# Reading substitutions in a nanobody against a SLAP domain-containing protein

The target is a SLAP domain-containing protein from Oceanobacillus, possibly a single domain of it. The site combines strand segments with neighboring loops and presents both hydrophobic and acidic side chains. The binder is a 117-residue nanobody.

Target sequence: MQQLVFQSAWDKQIAPNDREKIIKLFNSSKDDLHTEITFLPIKQAFNHEHALLVTVLIHNFTDIDFPIENLQLSYYETNHPVAEHSFSFPGLTVTANTSMPWTFIFPHSSWLSEPLLQDGELIIIN

Starting nanobody: QVQLAESGGGLVQPGGSLRLSCSASGGRVIFVIMGWYRQAPGKQRELVASIFWRDPDNTNYADSVKGRFTISRDNVEKRVYLEMNNLKPEDTAVYYCNARSTTRNYWGQGTQVTVSS

Predicted structure:
Amino acid sequence: MQQLVFQSAWDKQIAPNDREKIIKLFNSSKDDLHTEITFLPIKQAFNHEHALLVTVLIHNFTDIDFPIENLQLSYYETNHPVAEHSFSFPGLTVTANTSMPWTFIFPHSSWLSEPLLQDGELIIIN
Amino acid sequence: QVQLAESGGGLVQPGGSLRLSCSASGGRVIFVIMGWYRQAPGKQRELVASIFWRDPDNTNYADSVKGRFTISRDNVEKRVYLEMNNLKPEDTAVYYCNARSTTRNYWGQGTQVTVSS
Repeated sequence: MQQLVFQSAWDKQIAPNDREKIIKLFNSSKDDLHTEITFLPIKQAFNHEHALLVTVLIHNFTDIDFPIENLQLSYYETNHPVAEHSFSFPGLTVTANTSMPWTFIFPHSSWLSEPLLQDGELIIIN
Repeated sequence: QVQLAESGGGLVQPGGSLRLSCSASGGRVIFVIMGWYRQAPGKQRELVASIFWRDPDNTNYADSVKGRFTISRDNVEKRVYLEMNNLKPEDTAVYYCNARSTTRNYWGQGTQVTVSS
């Protein structure tokens, strides 16, 4: 049975309204029948340092723990790669049959083109 | 196991039209992007058109086909179409259906499109 988990630091800082939105998104998507990792878009934004923040619900629909180590991601908008970056978060694992919200920060130096914040999608490229 | 099957290729005169179709079967996979690539003899495979599965208004076209080709998808089934109008000899190629999930890239076997007098 798929479970929703909030990483502890994330859990401490999330606004109640945002938590409710994520719970609703999880409940509407948790019964998708497939056997892979998926990223369900939640939000995109820029921070003060001109970095691109891509917030997703990570679904691990597999029976295998998914550690976030050397994870190469491509962020697409308008069907073009917009940013690509490698992520490693020591100790961060999305365990088997678990969903977890997470924000991937793409530094300005990782941009391939100007993000438009329009319905982007996240893909694993390694 | 996901399989992609193309149909609709063939021989057509310059200025003619063809409609390619690609259906996905097998496996329980959520697609992110579907599209069409083509490869002419001696050339590299190139993107023709692509479409986001969750937002079918979000499409992309190669410059050489803009205004002539239209990609679309079925609202219900995992199927994508390429309507090709005003075909030119330079459009002659094997056309490949492509589907991408978060983790994997799937290809069809290809369908030949030949534009010749």

Residues are numbered sequentially along each chain. All structures and outcomes here come from a computer model and are plausible but untested. Each mutant carries substitutions in the nanobody and is compared with the parent, the best design up to that point.

## 1. T102→W

In CDR3, T102 lies against target I37, T38, F39 and I124 and shares a backbone hydrogen bond with I124. Tryptophan is predicted to destabilize the complex severely. No reliable binding mode emerges, probably because an indole ring is too large for this enclosed position. The parent stays.

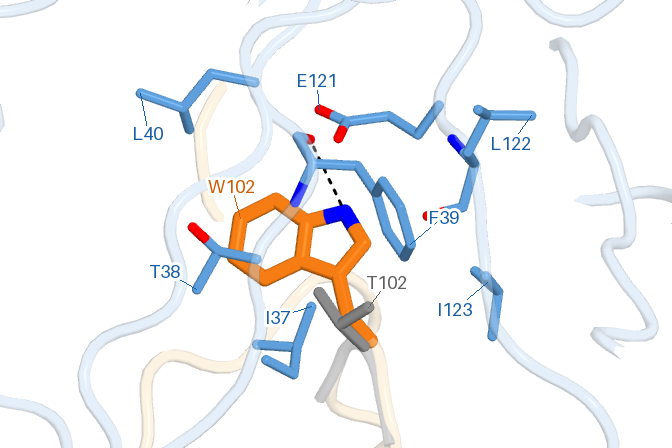
T102→W near target I37, T38 and F39, with the old side chain gray, the new one orange and target residues blue. Dashes in these pictures mark polar contacts in a single prediction; the description keeps to bonds found in a majority of the models.

## 2. I51→L, N58→F and T102→S

In CDR2, I51 grazes target N79, while N58 contacts target T78 and makes a backbone hydrogen bond to N79. T102 sits among the target strands as before. Together the substitutions are predicted to destabilize the complex greatly, and are dropped. Without a dependable pose, the loss cannot be assigned to any one of them.

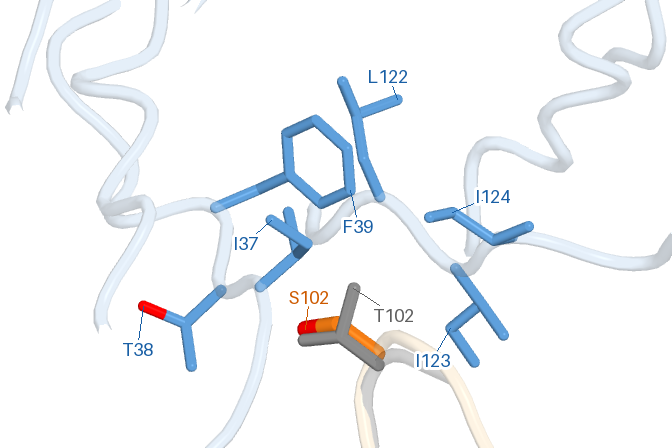
T102→S beside target I37, T38, F39 and I124.

## 3. F52→V

The ring of F52 in CDR2 rests against target Y76, N79 and E121. The prediction for valine is a strongly destabilized complex with no settled pose, so F52 remains. A short, branched side chain probably cannot reach across this patch.

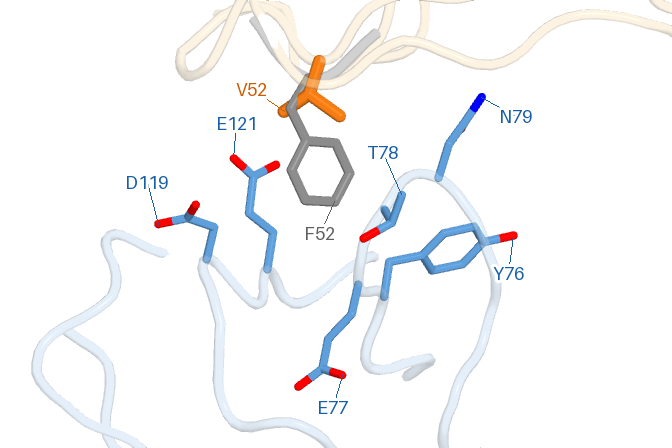
F52→V with target Y76, N79 and E121.

## 4. R54→V

R54, also in CDR2, touches target P41 and forms a salt bridge with target E121. Valine is predicted to destabilize the complex sharply and is discarded. The model cannot place this mutant with confidence, but valine lacks both the reach and the charge that the bridge requires.

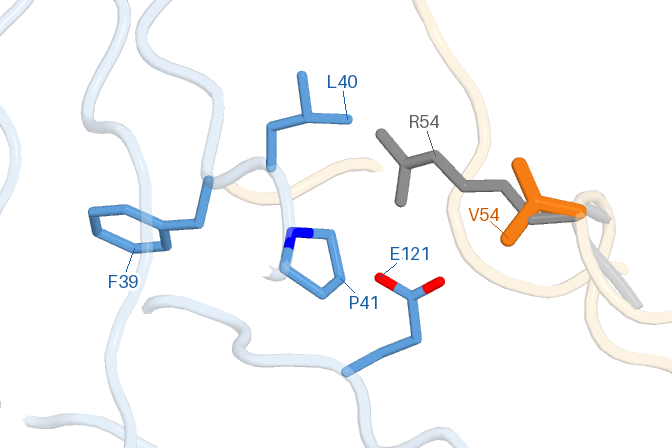
R54→V, laid onto the parent's pose, near target P41 and E121.

## 5. T103→H

T103 in CDR3 hydrogen-bonds to target E36. With histidine, a large destabilization is predicted, and the parent is kept. No trustworthy pose shows the cause, although the ring may fit poorly where a compact threonine sat.

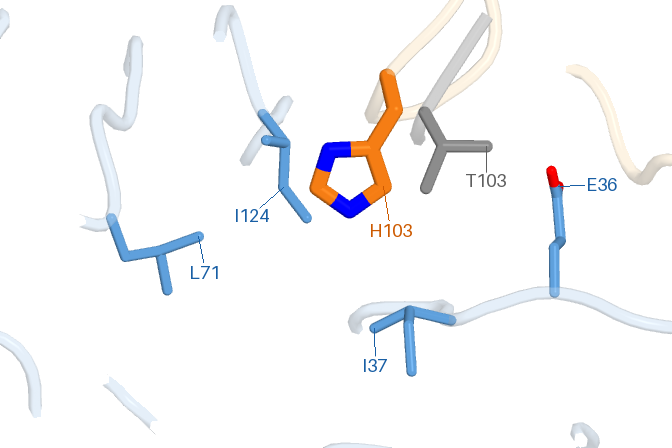
T103→H, laid onto the parent's pose, near target E36 and I37.

## 6. T103→V

This substitution replaces the hydroxyl of T103, a partner of target E36, with a methyl group. It is predicted to stabilize the complex, and the mutant becomes the parent.

V103 nestles against target E36 and I37. Nanobody T102 loses contact with I37 but gains a hydrogen bond to the backbone of target F39. In CDR1, R28 gains a backbone hydrogen bond to target H34, V29 meets E36, and I30 leaves target D32. Valine keeps threonine's branched shape, so the likely lesson is that compact nonpolar contact is worth more here than the hydrogen bond.

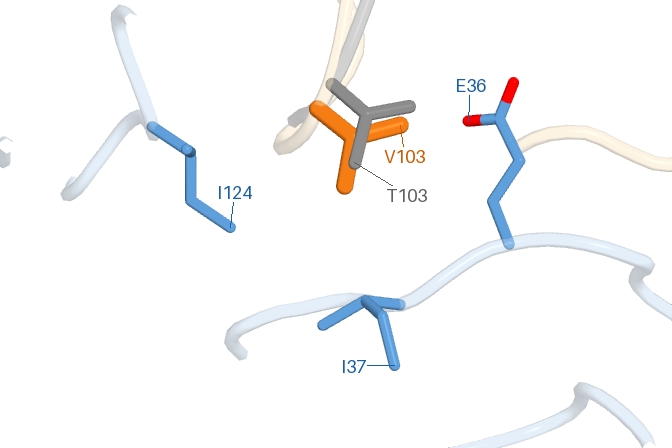
T103→V beside target E36, I37 and I124.

## 7. I30→R, F52→R and N105→E

In the parent, I30 touches target H34 and T38, and F52 covers target Y76, E77, N79 and E121. N105 in CDR3 has no lasting contact. The combination is predicted to stabilize the complex, and all three substitutions are carried forward.

R30 runs along target T38 and L40 and forms a salt bridge with E121. R52 hydrogen-bonds to the backbone of target T78 and D119 while touching T78, N79 and E121. E105 still makes no steady contact. Nanobody R54 gains a bond to the D119 backbone, and R28 loses its bond to H34. Long, positive side chains plausibly suit this acidic surface, but this mutant cannot apportion the credit.

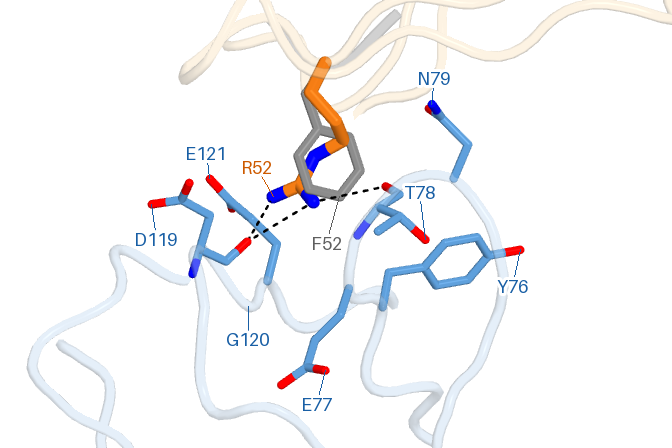
F52→R among target T78, N79, D119 and E121.

## 8. T59→S

T59 in CDR2 only brushes target N79. Serine is predicted to leave the stability of the complex essentially unchanged, so the parent stands. S59 is just as peripheral, and although nanobody T102 regains contact with target I37, the methyl group at 59 seems to matter little.

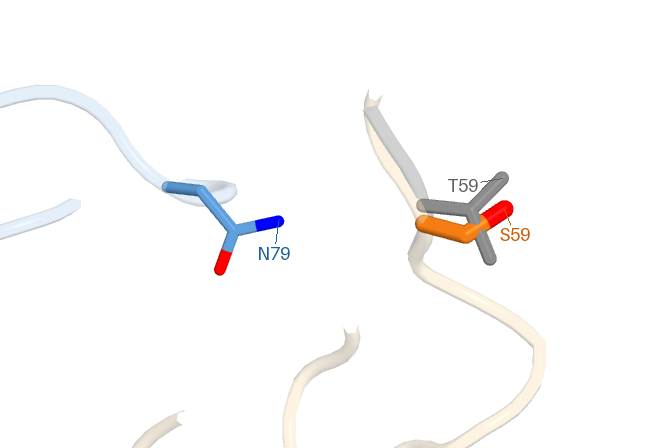
T59→S near target N79.

## 9. V29→N, R54→D and S101→R

V29 touches target E36, to which S101 in CDR3 hydrogen-bonds. R54 contacts target P41, bonds to the backbone of D119 and G120, and pairs with E121. This mutant is predicted to destabilize the complex drastically and is rejected. It has no credible pose. Aspartate at 54 would be expected to repel the target's carboxylates, though either accompanying substitution could also contribute.

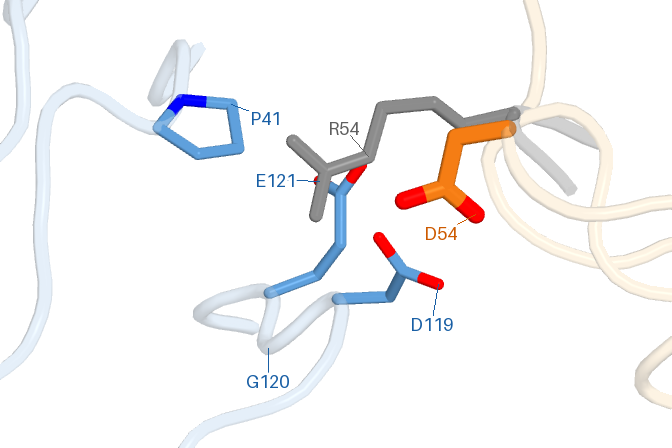
R54→D, laid onto the parent's pose, near target P41, D119 and E121.

## 10. S101→W

The small hydroxyl side chain of S101 bonds to target E36. A heavily destabilized complex is predicted for tryptophan, so serine stays. The mutant finds no reliable pose, presumably because it removes the hydroxyl and adds bulk where there is little room.

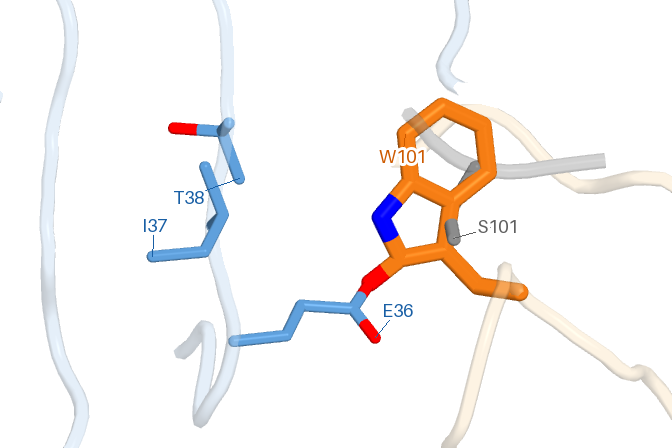
S101→W beside target E36, I37 and T38.

## 11. R30→I

This reversion removes the arginine that lies along target T38 and L40 and pairs with E121. The complex is predicted to be about as stable as before, and R30 is retained.

The nanobody shifts, with I30 touching target H34, T38 and F61. Nanobody Y37 and L47 now reach target N79, and I33 moves from target Y76 to E121. V32 loses target I123, and R54 loses its bond to the D119 backbone. The new contacts may offset the missing salt bridge.

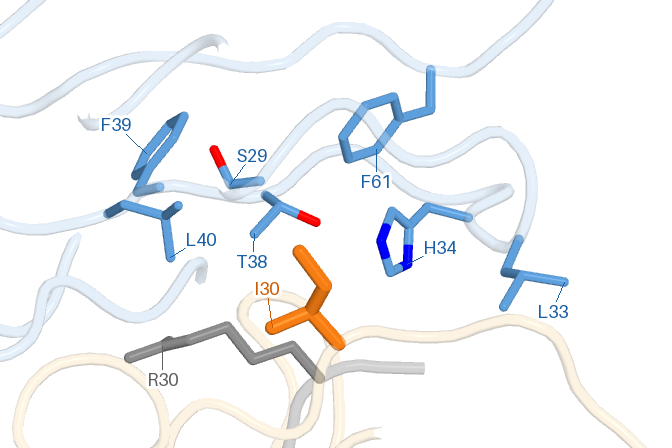
R30→I with target H34, T38, L40 and F61.

## 12. D55→N

D55 in CDR2 sits close to target D119, another negative charge. Asparagine is predicted to stabilize the complex, and this mutant takes over as parent.

N55 touches and hydrogen-bonds to D119. Nanobody N58 also bonds to D119, and both R52 and N58 bond to the backbone of target E77, while R54 gives up its bonds to the D119 and G120 backbone. The amide probably helps by turning a repulsion into a hydrogen bond with almost no change in size.

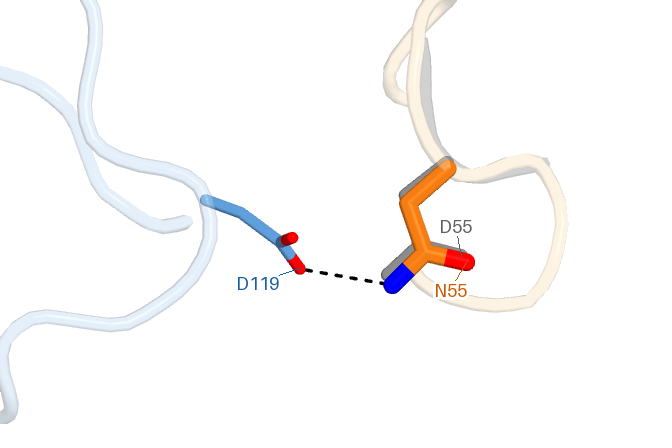
D55→N next to target D119.

## 13. R28→F, V103→L and Y106→H

R28 touches target L33 and shares a backbone hydrogen bond with T35. V103 contacts target E36 and I37, and Y106 in CDR3 hydrogen-bonds to E36. The three substitutions are predicted to destabilize the complex and are not kept.

F28 retains L33 but not the backbone bond, L103 touches only E36, and H106 has no persistent contact. Each position loses something, so the cost may be shared.

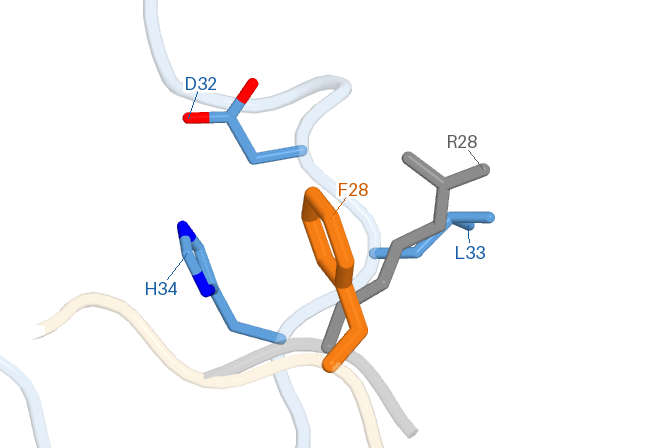
R28→F near target D32, L33 and H34.

## 14. R30→I

The reversion now falls in the N55 parent, where R30 contacts target H34, T38 and L40 and pairs with E121. Here it is predicted to destabilize the complex, so R30 stays.

I30 keeps all three packing contacts but cannot form the salt bridge. Nanobody R52 gains contact with E121 and loses its bond to the target T78 backbone. Unlike in mutant 11, no shift in pose makes up the loss, which suggests that the value of R30 depends on its surroundings.

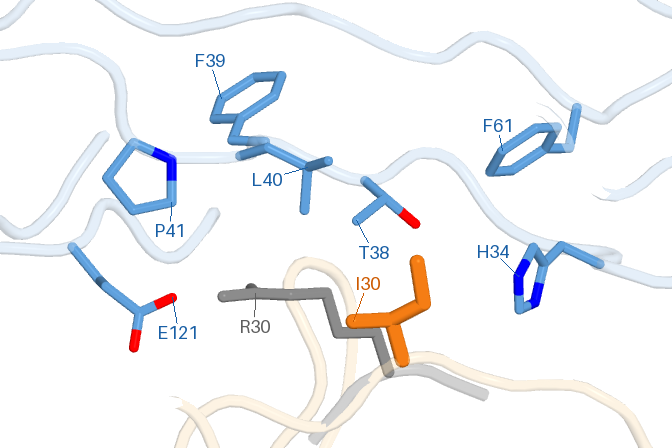
R30→I with target H34, T38, L40 and E121.

## 15. N55→F, S101→H and Y106→V

All three original residues hydrogen-bond to target carboxylates, N55 to D119 and both S101 and Y106 to E36. Replacing them is predicted to destabilize the complex profoundly, and the parent remains. No convincing pose is found. Disturbing polar contacts in both CDR2 and CDR3 is a likely cause, but the effects cannot be separated.

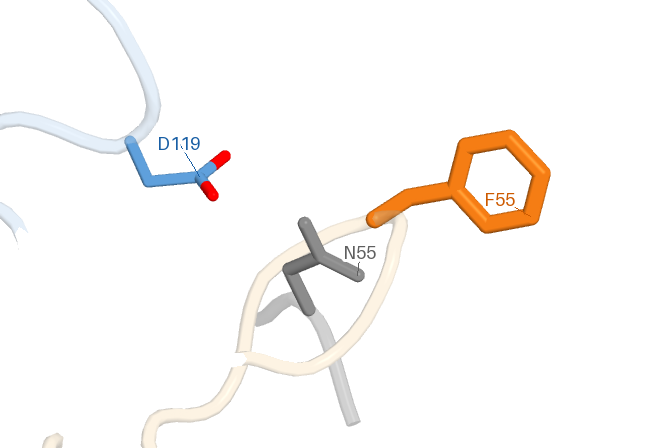
N55→F, laid onto the parent's pose, near target D119.

## 16. T102→S

T102 contacts target T38, F39 and I124 and hydrogen-bonds to the backbone of the latter two. Serine, this time alone, is predicted to destabilize the complex and is dropped.

S102 keeps the backbone bond with I124 and touches F39, but loses the other packing and the bond to F39. Farther away, nanobody R52 loses its salt bridge with target E121, and R54 gains one with D119. Threonine's methyl group probably fills the space and orients the hydroxyl.

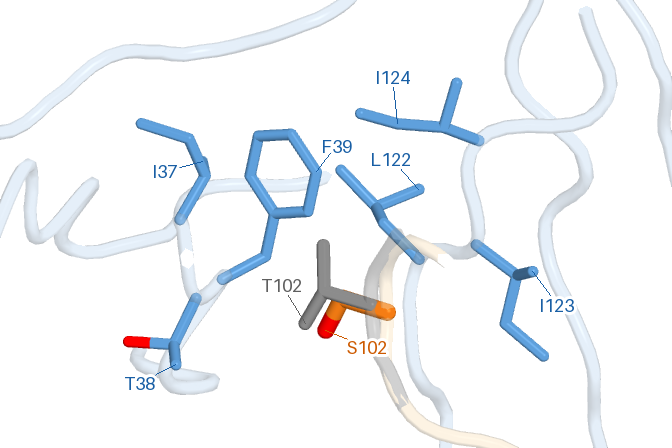
T102→S beside target T38, F39 and I124.

## 17. R30→K

R30 stretches past target H34, T38 and L40 to pair with E121. Lysine preserves the charge, yet it is predicted to destabilize the complex, and arginine is kept.

K30 touches H34 and T38 but engages neither L40 nor E121. New contacts from nanobody R52 and R54 to E121, and from T102 to target I37, apparently do not compensate. The longer reach and broad guanidinium group of arginine seem to matter.

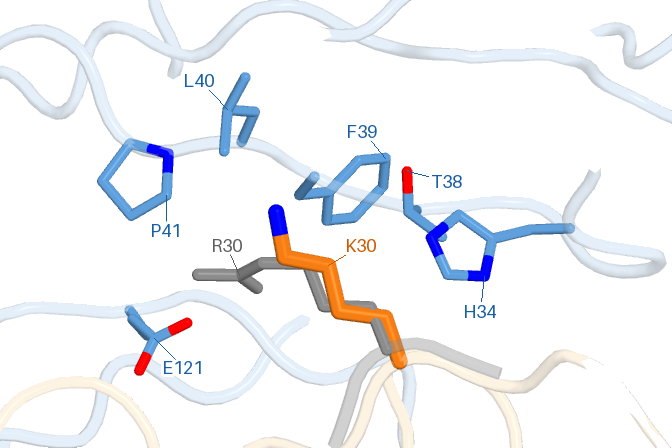
R30→K with target H34, T38, L40 and E121.

## 18. R54→H

R54 rests against target P41 and forms a salt bridge with E121. With histidine the complex is predicted to be destabilized, so the parent is unchanged.

H54 only skims E121, although nanobody R52 gains contact there. Shorter and mostly neutral, histidine probably cannot replace the ion pair, in keeping with the valine and aspartate mutants.

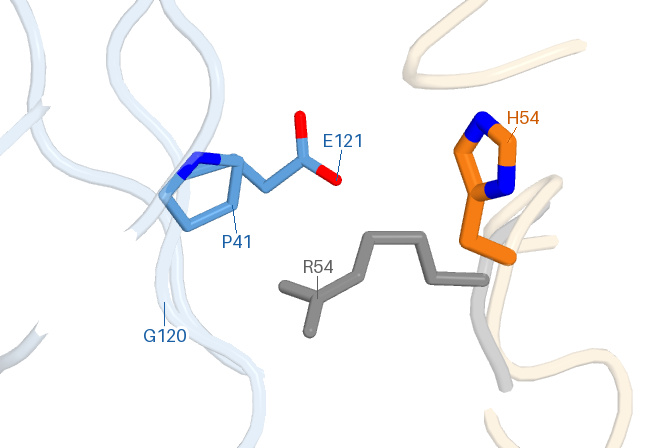
R54→H near target P41, G120 and E121.

## What the target asks of a binder

The best design is mutant 12, which carries I30→R, F52→R, D55→N, T103→V and N105→E. It is predicted to form a much more stable complex than the starting nanobody, with a confidently modelled interface.

Final nanobody: QVQLAESGGGLVQPGGSLRLSCSASGGRVRFVIMGWYRQAPGKQRELVASIRWRNPDNTNYADSVKGRFTISRDNVEKRVYLEMNNLKPEDTAVYYCNARSTVREYWGQGTQVTVSS

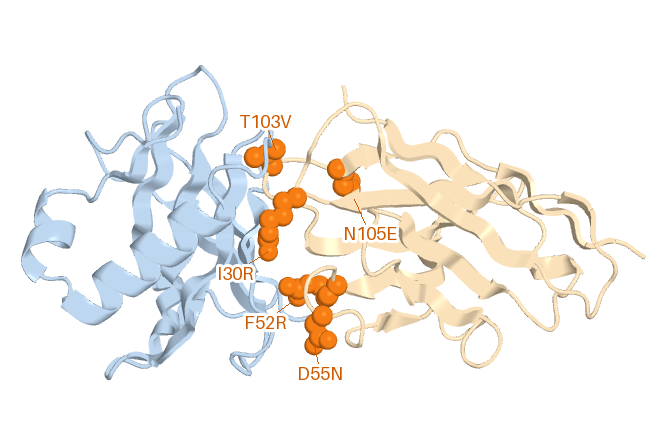
The final complex, with the target pale blue, the nanobody pale orange and side chains that differ from the start as orange spheres.

The predictions favor long, positive side chains around target E121, which pairs with nanobody R30, R52 and R54. Arginine outperforms every alternative tried at 54, and both lysine and isoleucine at 30 in the final setting. The benefit of R52 is never isolated, but valine there fares poorly. Beside target D119, a neutral hydrogen-bonding amide at 55 is preferred to aspartate.

In CDR3, the predictions favor compact residues: serine at 101 to bond with target E36, threonine at 102 to fit against T38, F39 and I124, and valine at 103 to cover E36 and I37. Position 59 tolerates serine, and 105 makes no steady contact.

The changes to avoid, on these predictions, are bulky rings at 101 to 103, trimming the threonine at 102, shortening the arginines that reach target E121, and placing negative charge next to the target's acidic patch.